One asparagine sits at the heart of this site: it lies on a helix, has more asparagines for neighbours, and three different side chains of the starting binder converge on it. Asparagine is polar but uncharged, so a partner can both pack against it and hydrogen-bond with it. The target is a four-helix bundle copper-binding protein from the Terrabacteria group, and the chain shown may be one domain of it. The binder is a nanobody. Every structure and every outcome below is computed, not measured, so read each effect on binding as a prediction from models.

Target sequence: MIESRYQKCIDACNRCAQTCYECMTMCLNEPDVKARKTCINMLMECASICKESAAFMSMDAMHAIDLCRLCAVICEKCAQECMNFKDDHCQNCANECNACANECNAMVR

Starting nanobody: DVQLQESGGGLVQAGGSLRLSCAASGSVSSFKYMGWWRQAPGKEREFVARIMNSGDTLLADSVKGRFTISIDSAENTLALQMNRLKPEDTAVYYCFAFQRDNYWGQGTQVTVSS

Computed backbone of the complex, before any changes:
């Protein structure tokens, strides 16, 4: 039923949320963790909004598109933070967040 | 749809140099950023370098000072100049690009013998 127009965005949001949780955990174990506070906060916020956006789209919720609009903004900023760190997990997370933001923006249009 | 094709891999002695190239089917100037990742046997894919469309670069600590990433707009290619190669640099090197989606090349083997 919901597989049609939402499925690409749902999949991107779920991948992004998982990647953000993984990246957050890896960042907490880095020696420079204090320098990563903003990135870690963005990762938590991004993971949360992506999980909720996937849920709203899965339910065909009335406000799913409104949530995607916010999700795109948060994912873009999270990606910008992650791009600054050389680690595999941060660069991979940036790639996934950028792709997710684009999928969410496509839903809003 | 964007296609990326790597070239320039091969066998080289430790201390030697190689230059990898990545040709794109679309204009390289249209990507927000491009980069190189590598994967050694039995290991996960690791970040090597990336270059923003602004020209800003970031390199992994393991290659900083030895590798240089650049875009050649005239040739429509992404390049990775690899100097003072070590056996630890042995891997399949993948070209990466982002615009609206993530795009990966098929990879090119680099083997550094001691």
């Amino acid at each position: 039923m919901i597989e049609s127009r939402y499925q690409k965005c749902i999949d991107a949001c779920n991948r992004c949320a998982q990647t953000c949780y993984e990246c957050m955990t890896m960042c907490l174990n880095e020696p420079d963790v204090k320098a990563r506070k903003t990135c870690i906060n963005m990762l938590m916020e991004c993971a949360s909004i992506c999980k909720e956006s996937a849920a709203f789209m899965s339910m065909d919720a009335m406000h799913a598109i409104d949530l995607c609009r916010l999700c795109a903004v948060i994912c873009e900023k999270c990606a910008q933070e992650c791009m600054n760190f050389k680690d595999d997990h941060c660069q991979n997370c940036a790639n996934e967040c950028n792709a997710c933001a684009n999928e969410c923006n496509a839903m809003v249009r | 749809d964007v296609q990326l094709q790597e070239s320039g891999g091969g066998l080289v002695q430790a201390g030697g140099s190689l230059r990898l190239s990545c040709a794109a089917s679309g204009s390289v100037s249209s990507f927000k950023y491009m980069g190189w990742w590598r994967q050694a046997p039995g290991k996960e894919r690791e970040f090597v370098a990336r270059i923003m469309n602004s020209g800003d670069t970031l390199l992994a600590d393991s290659v900083k000072g030895r590798f240089t990433i650049s875009i050649d707009s005239a040739e429509n290619t992404l390049a990775l100049q690899m100097n003072r190669l070590k056996p630890e640099d042995t891997a399949v090197y993948y070209c990466f690009a982002f615009q609206r989606d993530n795009y990966w090349g098929q990879g090119t083997q680099v083997t550094v013998s001691s």

Residues are numbered sequentially along each chain, so the nanobody numbers are not from an antibody scheme. The central asparagine is target Asn95. In the starting model, binder Tyr33, Phe96 and Asn102 all pack on it. Binder Arg50 and Met52 cover target Met83, framework residues Trp37 and Phe47 lie over Gln91 and its surroundings, and binder Asp61 forms a salt bridge with target Lys86. The starting design is the first reference; each round is compared with the reference of the moment.

Round 1 is Asn102Val, in CDR3. The old Asn102 side chain hydrogen-bonds to the backbone of target Asn95 and packs on the same residue. The variant comes out far behind in the prediction, and the model no longer settles on a binding arrangement. Valine is close in size but has no polar group, so the lost hydrogen bond is the likely reason. The reference stays.

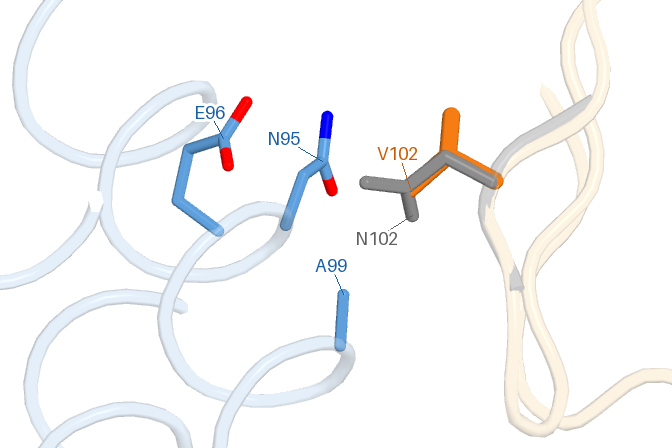
Asn102Val, laid onto the earlier design's pose, with target Asn95, Glu96 and Ala99; the old side chain is gray, the new one orange and the target blue. Here and below, any dashes link polar atoms that lie close in one sampled model; only those that persist from model to model count as bonds in the text.

Round 2 is Tyr33Arg, in CDR1. Tyr33 packs on target Met83 and Asn95 and hydrogen-bonds to Asn95 and Asn98. With arginine there, the design comes out behind in the prediction, without a trustworthy pose. Arginine can hydrogen-bond, but it is charged and lacks the aromatic ring, which probably suits this mixed surface less well. The reference is unchanged.

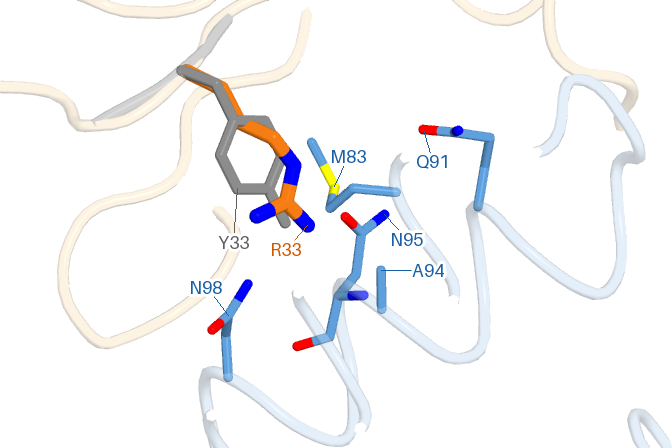
Tyr33Arg, laid onto the earlier design's pose, with target Met83, Gln91, Ala94, Asn95 and Asn98.

Round 3 pairs Leu58Ile in CDR2 with Phe96Leu in CDR3. Leu58 packs on target Lys86, and Phe96 packs on target Asn95. In the prediction the pair comes out behind, and neither new side chain can be placed with confidence. Both changes keep an oily side chain, so greasiness alone evidently isn't enough, but the pair can't say which substitution does the harm. Neither is kept.

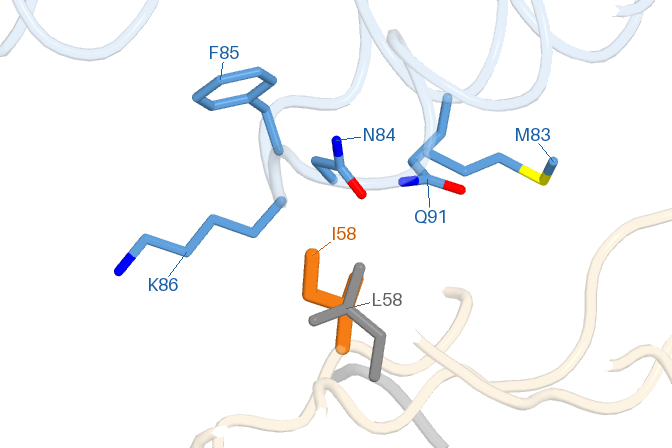
Leu58Ile, with target Met83, Asn84, Phe85, Lys86 and Gln91.

Round 4 is Leu58Met alone, at the CDR2 position that packs on target Lys86. This one comes out ahead in the prediction. Met58 still covers Lys86 and now reaches target Asn84 and Phe85 too. Methionine is long, unbranched and flexible, which plausibly lets it spread over more of this loop edge. Leu58Met is carried forward into the new reference.

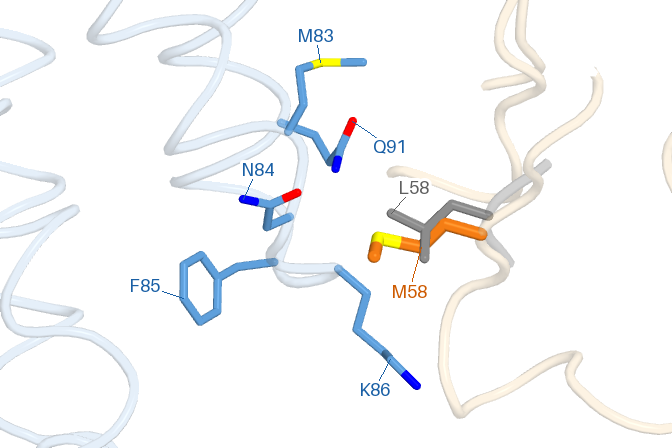
Leu58Met, with target Met83, Asn84, Phe85, Lys86 and Gln91.

Round 5 returns to position 102 with Asn102His. As before, the asparagine side chain bonds to the backbone of target Asn95 and packs on that residue. Histidine is polar too, yet the variant comes out far behind in the prediction, and the modelled binding mode is lost. Since histidine is bulkier than asparagine, a poor fit in size is a reasonable guess. Asn102 remains in the reference.

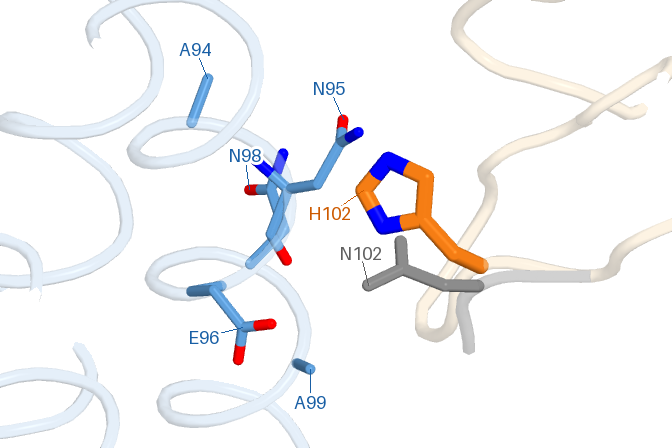
Asn102His, laid onto the earlier design's pose, with target Ala94, Asn95, Glu96, Asn98 and Ala99.

Round 6 is Tyr33Phe, about as small a change as this position allows: the ring stays and only the hydroxyl goes. In the current reference, Tyr33 packs on target Met83 and hydrogen-bonds to Asn95 and Asn98. Far behind is where the variant comes out in the prediction, again with no dependable pose. Phenylalanine's side chain can't make those hydrogen bonds, which likely matters beside two asparagines. Tyr33 stays.

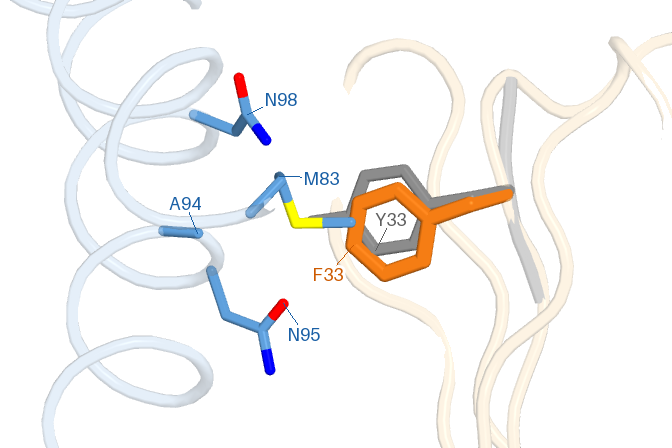
Tyr33Phe, laid onto the earlier design's pose, with target Met83, Ala94, Asn95 and Asn98.

Round 7 is Gln99Val, in CDR3. Gln99 makes only a glancing contact with target Asn102. The substitution comes out ahead in the prediction, although Val99 touches Asn102 just as lightly. The gains appear elsewhere: binder Lys32 hydrogen-bonds to target Asn98, Tyr33 packs on Asn95 again, and Trp37 packs on Asp88. An indirect effect through the loop is possible, but the contacts don't show how it would work. Gln99Val joins Leu58Met in the reference.

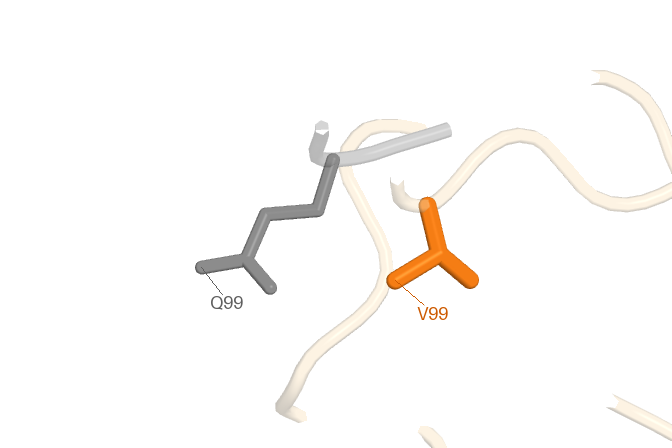
Gln99Val; no target residue is close enough to be drawn.

Round 8 is Arg50Leu, in CDR2. The Arg50 side chain packs on target Met83 and hydrogen-bonds to that residue's backbone. Leucine leaves the design far behind in the prediction, with no reliable placement on the target. It could offer Met83 an oily surface but no hydrogen bond, so the missing polar contact is the likely cost. The reference keeps Arg50.

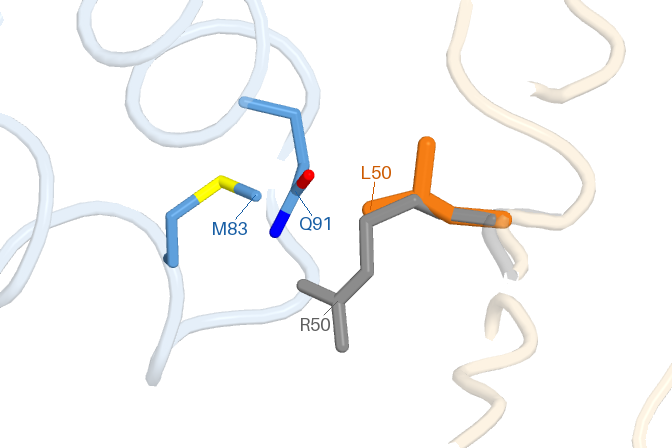
Arg50Leu, laid onto the earlier design's pose, with target Met83 and Gln91.

Round 9 combines Ser54Asp in CDR2 with Arg100Asp in CDR3. Ser54 has no steady contact with the target. Arg100 hydrogen-bonds through its backbone to target Asn102, while its positive charge lies near target Arg109. The pair comes out far behind in the prediction. Asp54 still touches nothing steadily, and Asp100 has lost the backbone bond. Also gone are the Lys32 bond to Asn98 and the packing of binder Phe98 on target Ala99. Removing the like charge near Arg109 evidently doesn't make up for these losses, though the pair doesn't isolate either change. Neither is carried forward.

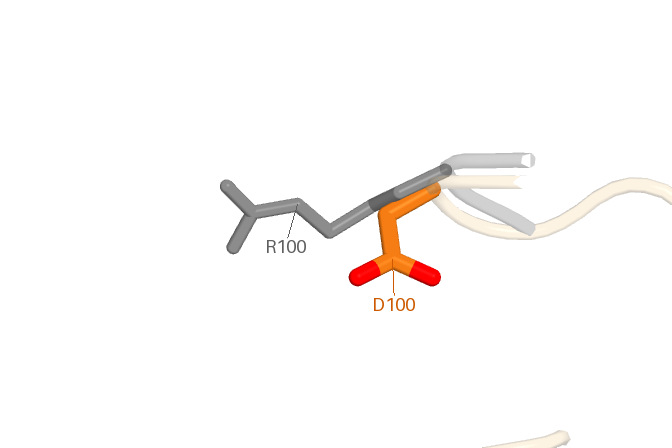
Arg100Asp, with the old binder laid onto the new pose; no target residue is close enough to be drawn.

Round 10 is Asp56Glu, in CDR2, where Asp56 has no steady contact with the target. The two designs come out level in the prediction. Glu56 makes no steady contact either, and it carries the same charge on a slightly longer side chain, so little change is unsurprising. The reference keeps Asp56.

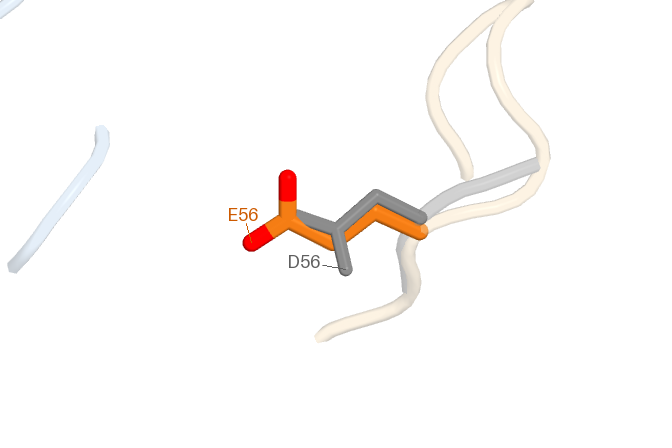
Asp56Glu; no target residue is close enough to be drawn.

Round 11 joins Met58Phe to Phe96Glu. In the present reference Met58 packs on target Asn84 and Lys86, and Phe96 packs on target Asn95. Together the substitutions come out far behind in the prediction, and the model finds no convincing pose. One swaps a flexible chain for a rigid ring, the other an oily ring for a negative charge; either could hurt, and the pair can't separate them. Both are dropped.

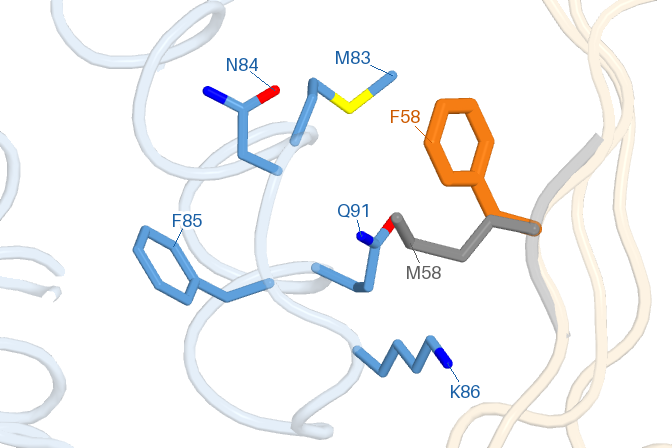
Met58Phe, laid onto the earlier design's pose, with target Met83, Asn84, Phe85, Lys86 and Gln91.

Round 12 is Arg50Met. Again the side chain at stake packs on target Met83 and bonds to its backbone. Methionine is long and flexible like arginine, but uncharged. The prediction puts the variant far behind, with its binding position unresolved. Length without a hydrogen-bonding group doesn't seem to be enough, in line with the leucine result. Arg50 stays.

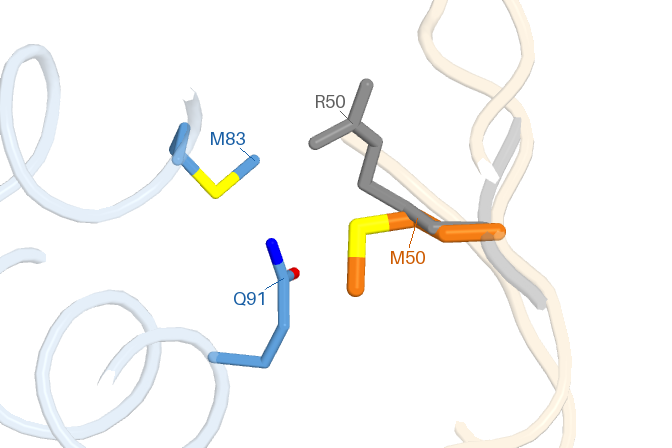
Arg50Met, laid onto the earlier design's pose, with target Met83 and Gln91.

Round 13 pairs Val28Ile in CDR1 with Met58Gly in CDR2. Val28 has no steady target contact; Met58 packs on target Asn84 and Lys86. The pair comes out far behind in the prediction, and no firm contacts can be assigned to either residue. Glycine has no side chain to cover those two target residues, which makes it the likelier culprit, but that remains an inference. The reference doesn't change.

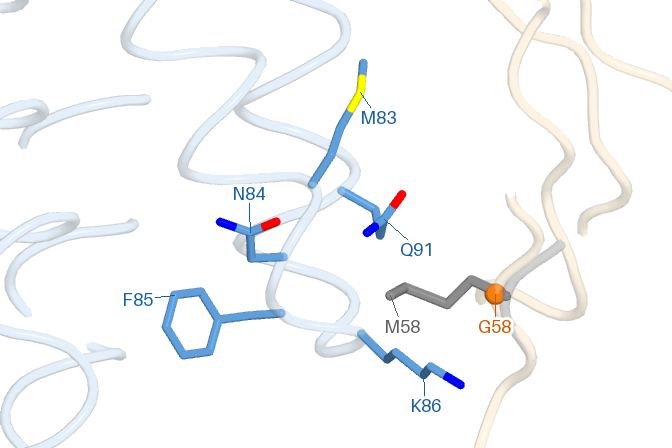
Met58Gly, with target Met83, Asn84, Phe85, Lys86 and Gln91.

Round 14 is Phe98Trp, in CDR3. Phe98 packs on target Asn98 and Ala99. Tryptophan is also aromatic, only larger, and the design comes out far behind in the prediction, its pose no longer credible. The extra bulk is the obvious suspect. Phe98 is retained.

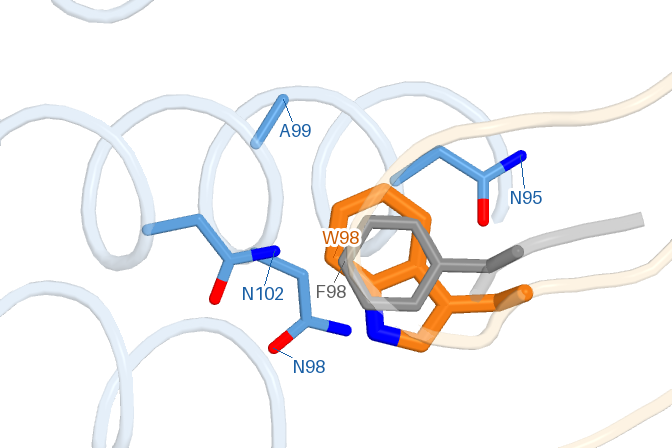
Phe98Trp, with target Asn95, Asn98, Ala99 and Asn102.

Round 15 takes the same position the other way in size: Phe98Leu, again replacing the ring that packs on target Asn98 and Ala99. In the prediction it comes out neither ahead nor behind. Leu98 packs on the same two residues. Tyr33 gains a hydrogen bond to the backbone of Asn95 and Val99 a backbone bond to Asn102, while binder Phe47 loses its packing on Asp88. A smaller oily side chain apparently serves about as well here. The reference keeps Phe98.

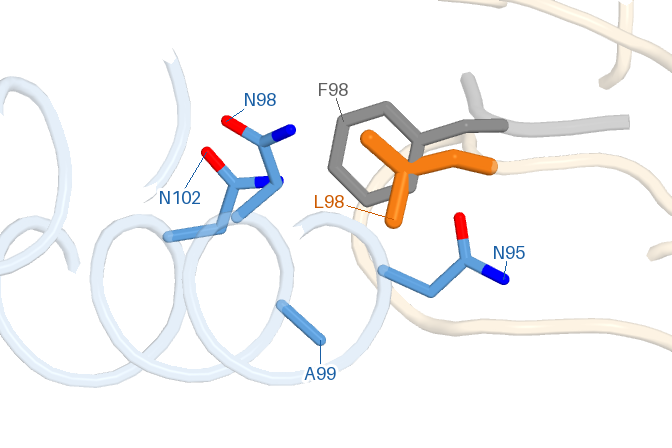
Phe98Leu, with target Asn95, Asn98, Ala99 and Asn102.

Round 16 couples Arg50His with Phe96Leu. Arg50 holds target Met83 by packing and a bond to its backbone; Phe96 packs on target Asn95. The double variant comes out far behind in the prediction, without a settled pose. Histidine is polar but shorter than arginine, so it may not replace that contact, though the share due to Phe96Leu is unknown. Neither goes forward.

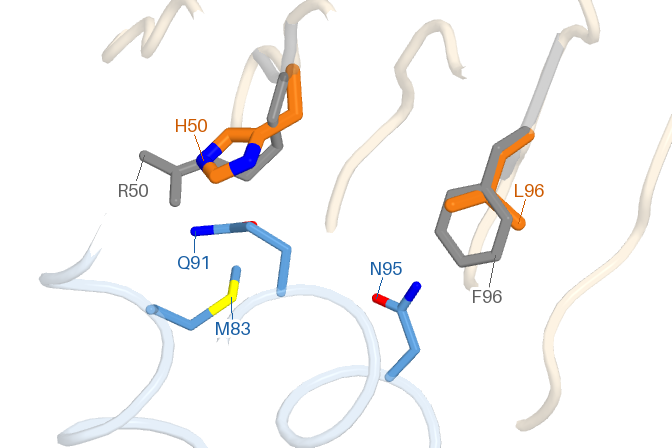
Arg50His and Phe96Leu, laid onto the earlier design's pose, with target Met83, Gln91 and Asn95.

Round 17 is Met58Asp. Met58 packs on target Asn84 and Lys86, and a negative charge beside that lysine might look attractive. Yet the variant comes out far behind in the prediction, with no stable set of contacts. Aspartate is short and charged, so it probably can't replace methionine's packing, and binder Asp61 already pairs with Lys86. Met58 stays.

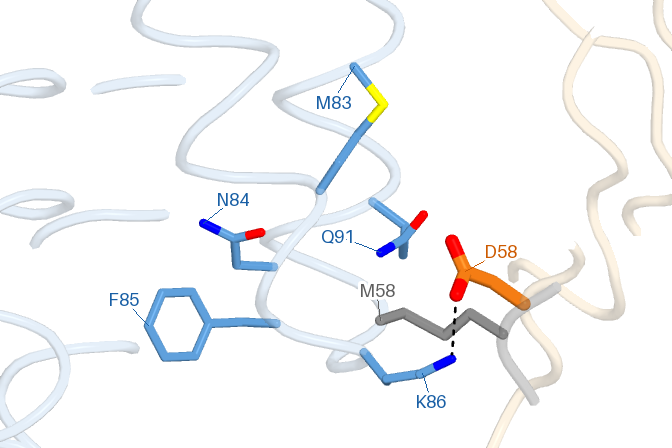
Met58Asp, with target Met83, Asn84, Phe85, Lys86 and Gln91.

Round 18 is Tyr33Met. Tyr33 packs on target Met83 and Asn95 and hydrogen-bonds to Asn95 and Asn98. Methionine comes out far behind in the prediction, and the interface can't be modelled with confidence. It can pack, but it has neither the ring nor the hydroxyl. The reference holds.

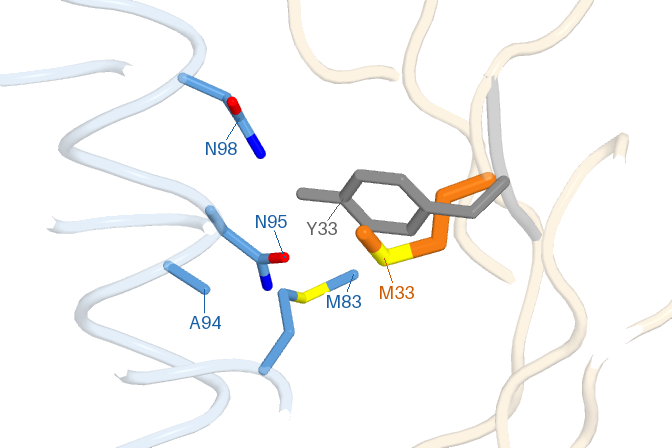
Tyr33Met, laid onto the earlier design's pose, with target Met83, Ala94, Asn95 and Asn98.

Round 19 brings Ser54Asp together with Phe96His. Ser54 makes no steady target contact, and Phe96 packs on target Asn95. The pair comes out ahead in the prediction. Asp54 still has no steady contact, and His96 merely grazes Asn95, while binder Glu46 now packs on target Asp88 despite their like charges. These contacts don't explain the gain, and neither substitution can be credited alone. Both enter the reference.

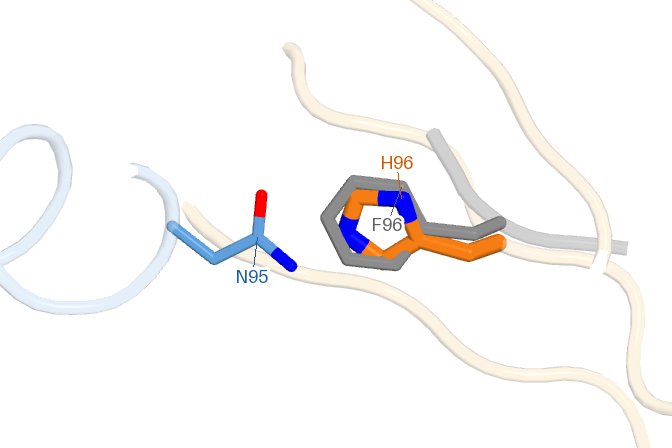
Phe96His, with target Asn95.

That reference is the overall best. It carries Leu58Met, Gln99Val, Ser54Asp and Phe96His, and it comes out far ahead of the starting design in the prediction, with moderate confidence in the modelled interface.

Final design: DVQLQESGGGLVQAGGSLRLSCAASGSVSSFKYMGWWRQAPGKEREFVARIMNDGDTMLADSVKGRFTISIDSAENTLALQMNRLKPEDTAVYYCHAFVRDNYWGQGTQVTVSS

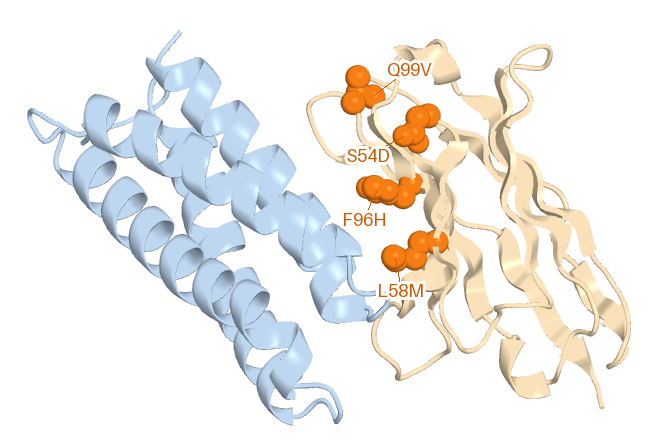
The whole final complex, with the target pale blue, the binder pale orange and the side chains that differ from the start as orange spheres.

So what does this target want from a binder? The predictions favor a polar, precise grip on the asparagine-rich helix, with flexible packing at its edge. At 33, keep tyrosine: arginine, phenylalanine and methionine all lose, which fits a need for both ring and hydroxyl near target Asn95 and Asn98. At 102, keep asparagine; neither an oily side chain of similar size nor a bulkier polar one replaces it. At 50, keep arginine to hold target Met83; leucine and methionine fail alone, and histidine fails in a pair.

At 58, favor a long, flexible, uncharged side chain over target Asn84 and Lys86. Methionine beats leucine, and aspartate fails alone; isoleucine, phenylalanine and glycine were only seen in losing pairs. At 98, a medium-sized oily residue suits target Asn98 and Ala99, and tryptophan should be avoided. Position 96 is less certain: histidine appears in a winning pair, leucine and glutamate only in losing ones. Valine at 99 helps for reasons the contacts leave open. Be wary of aspartate at 100: it lost alongside Ser54Asp, a change that later appears in a winning pair. Position 56 tolerates glutamate, so it looks like a poor place to seek large gains.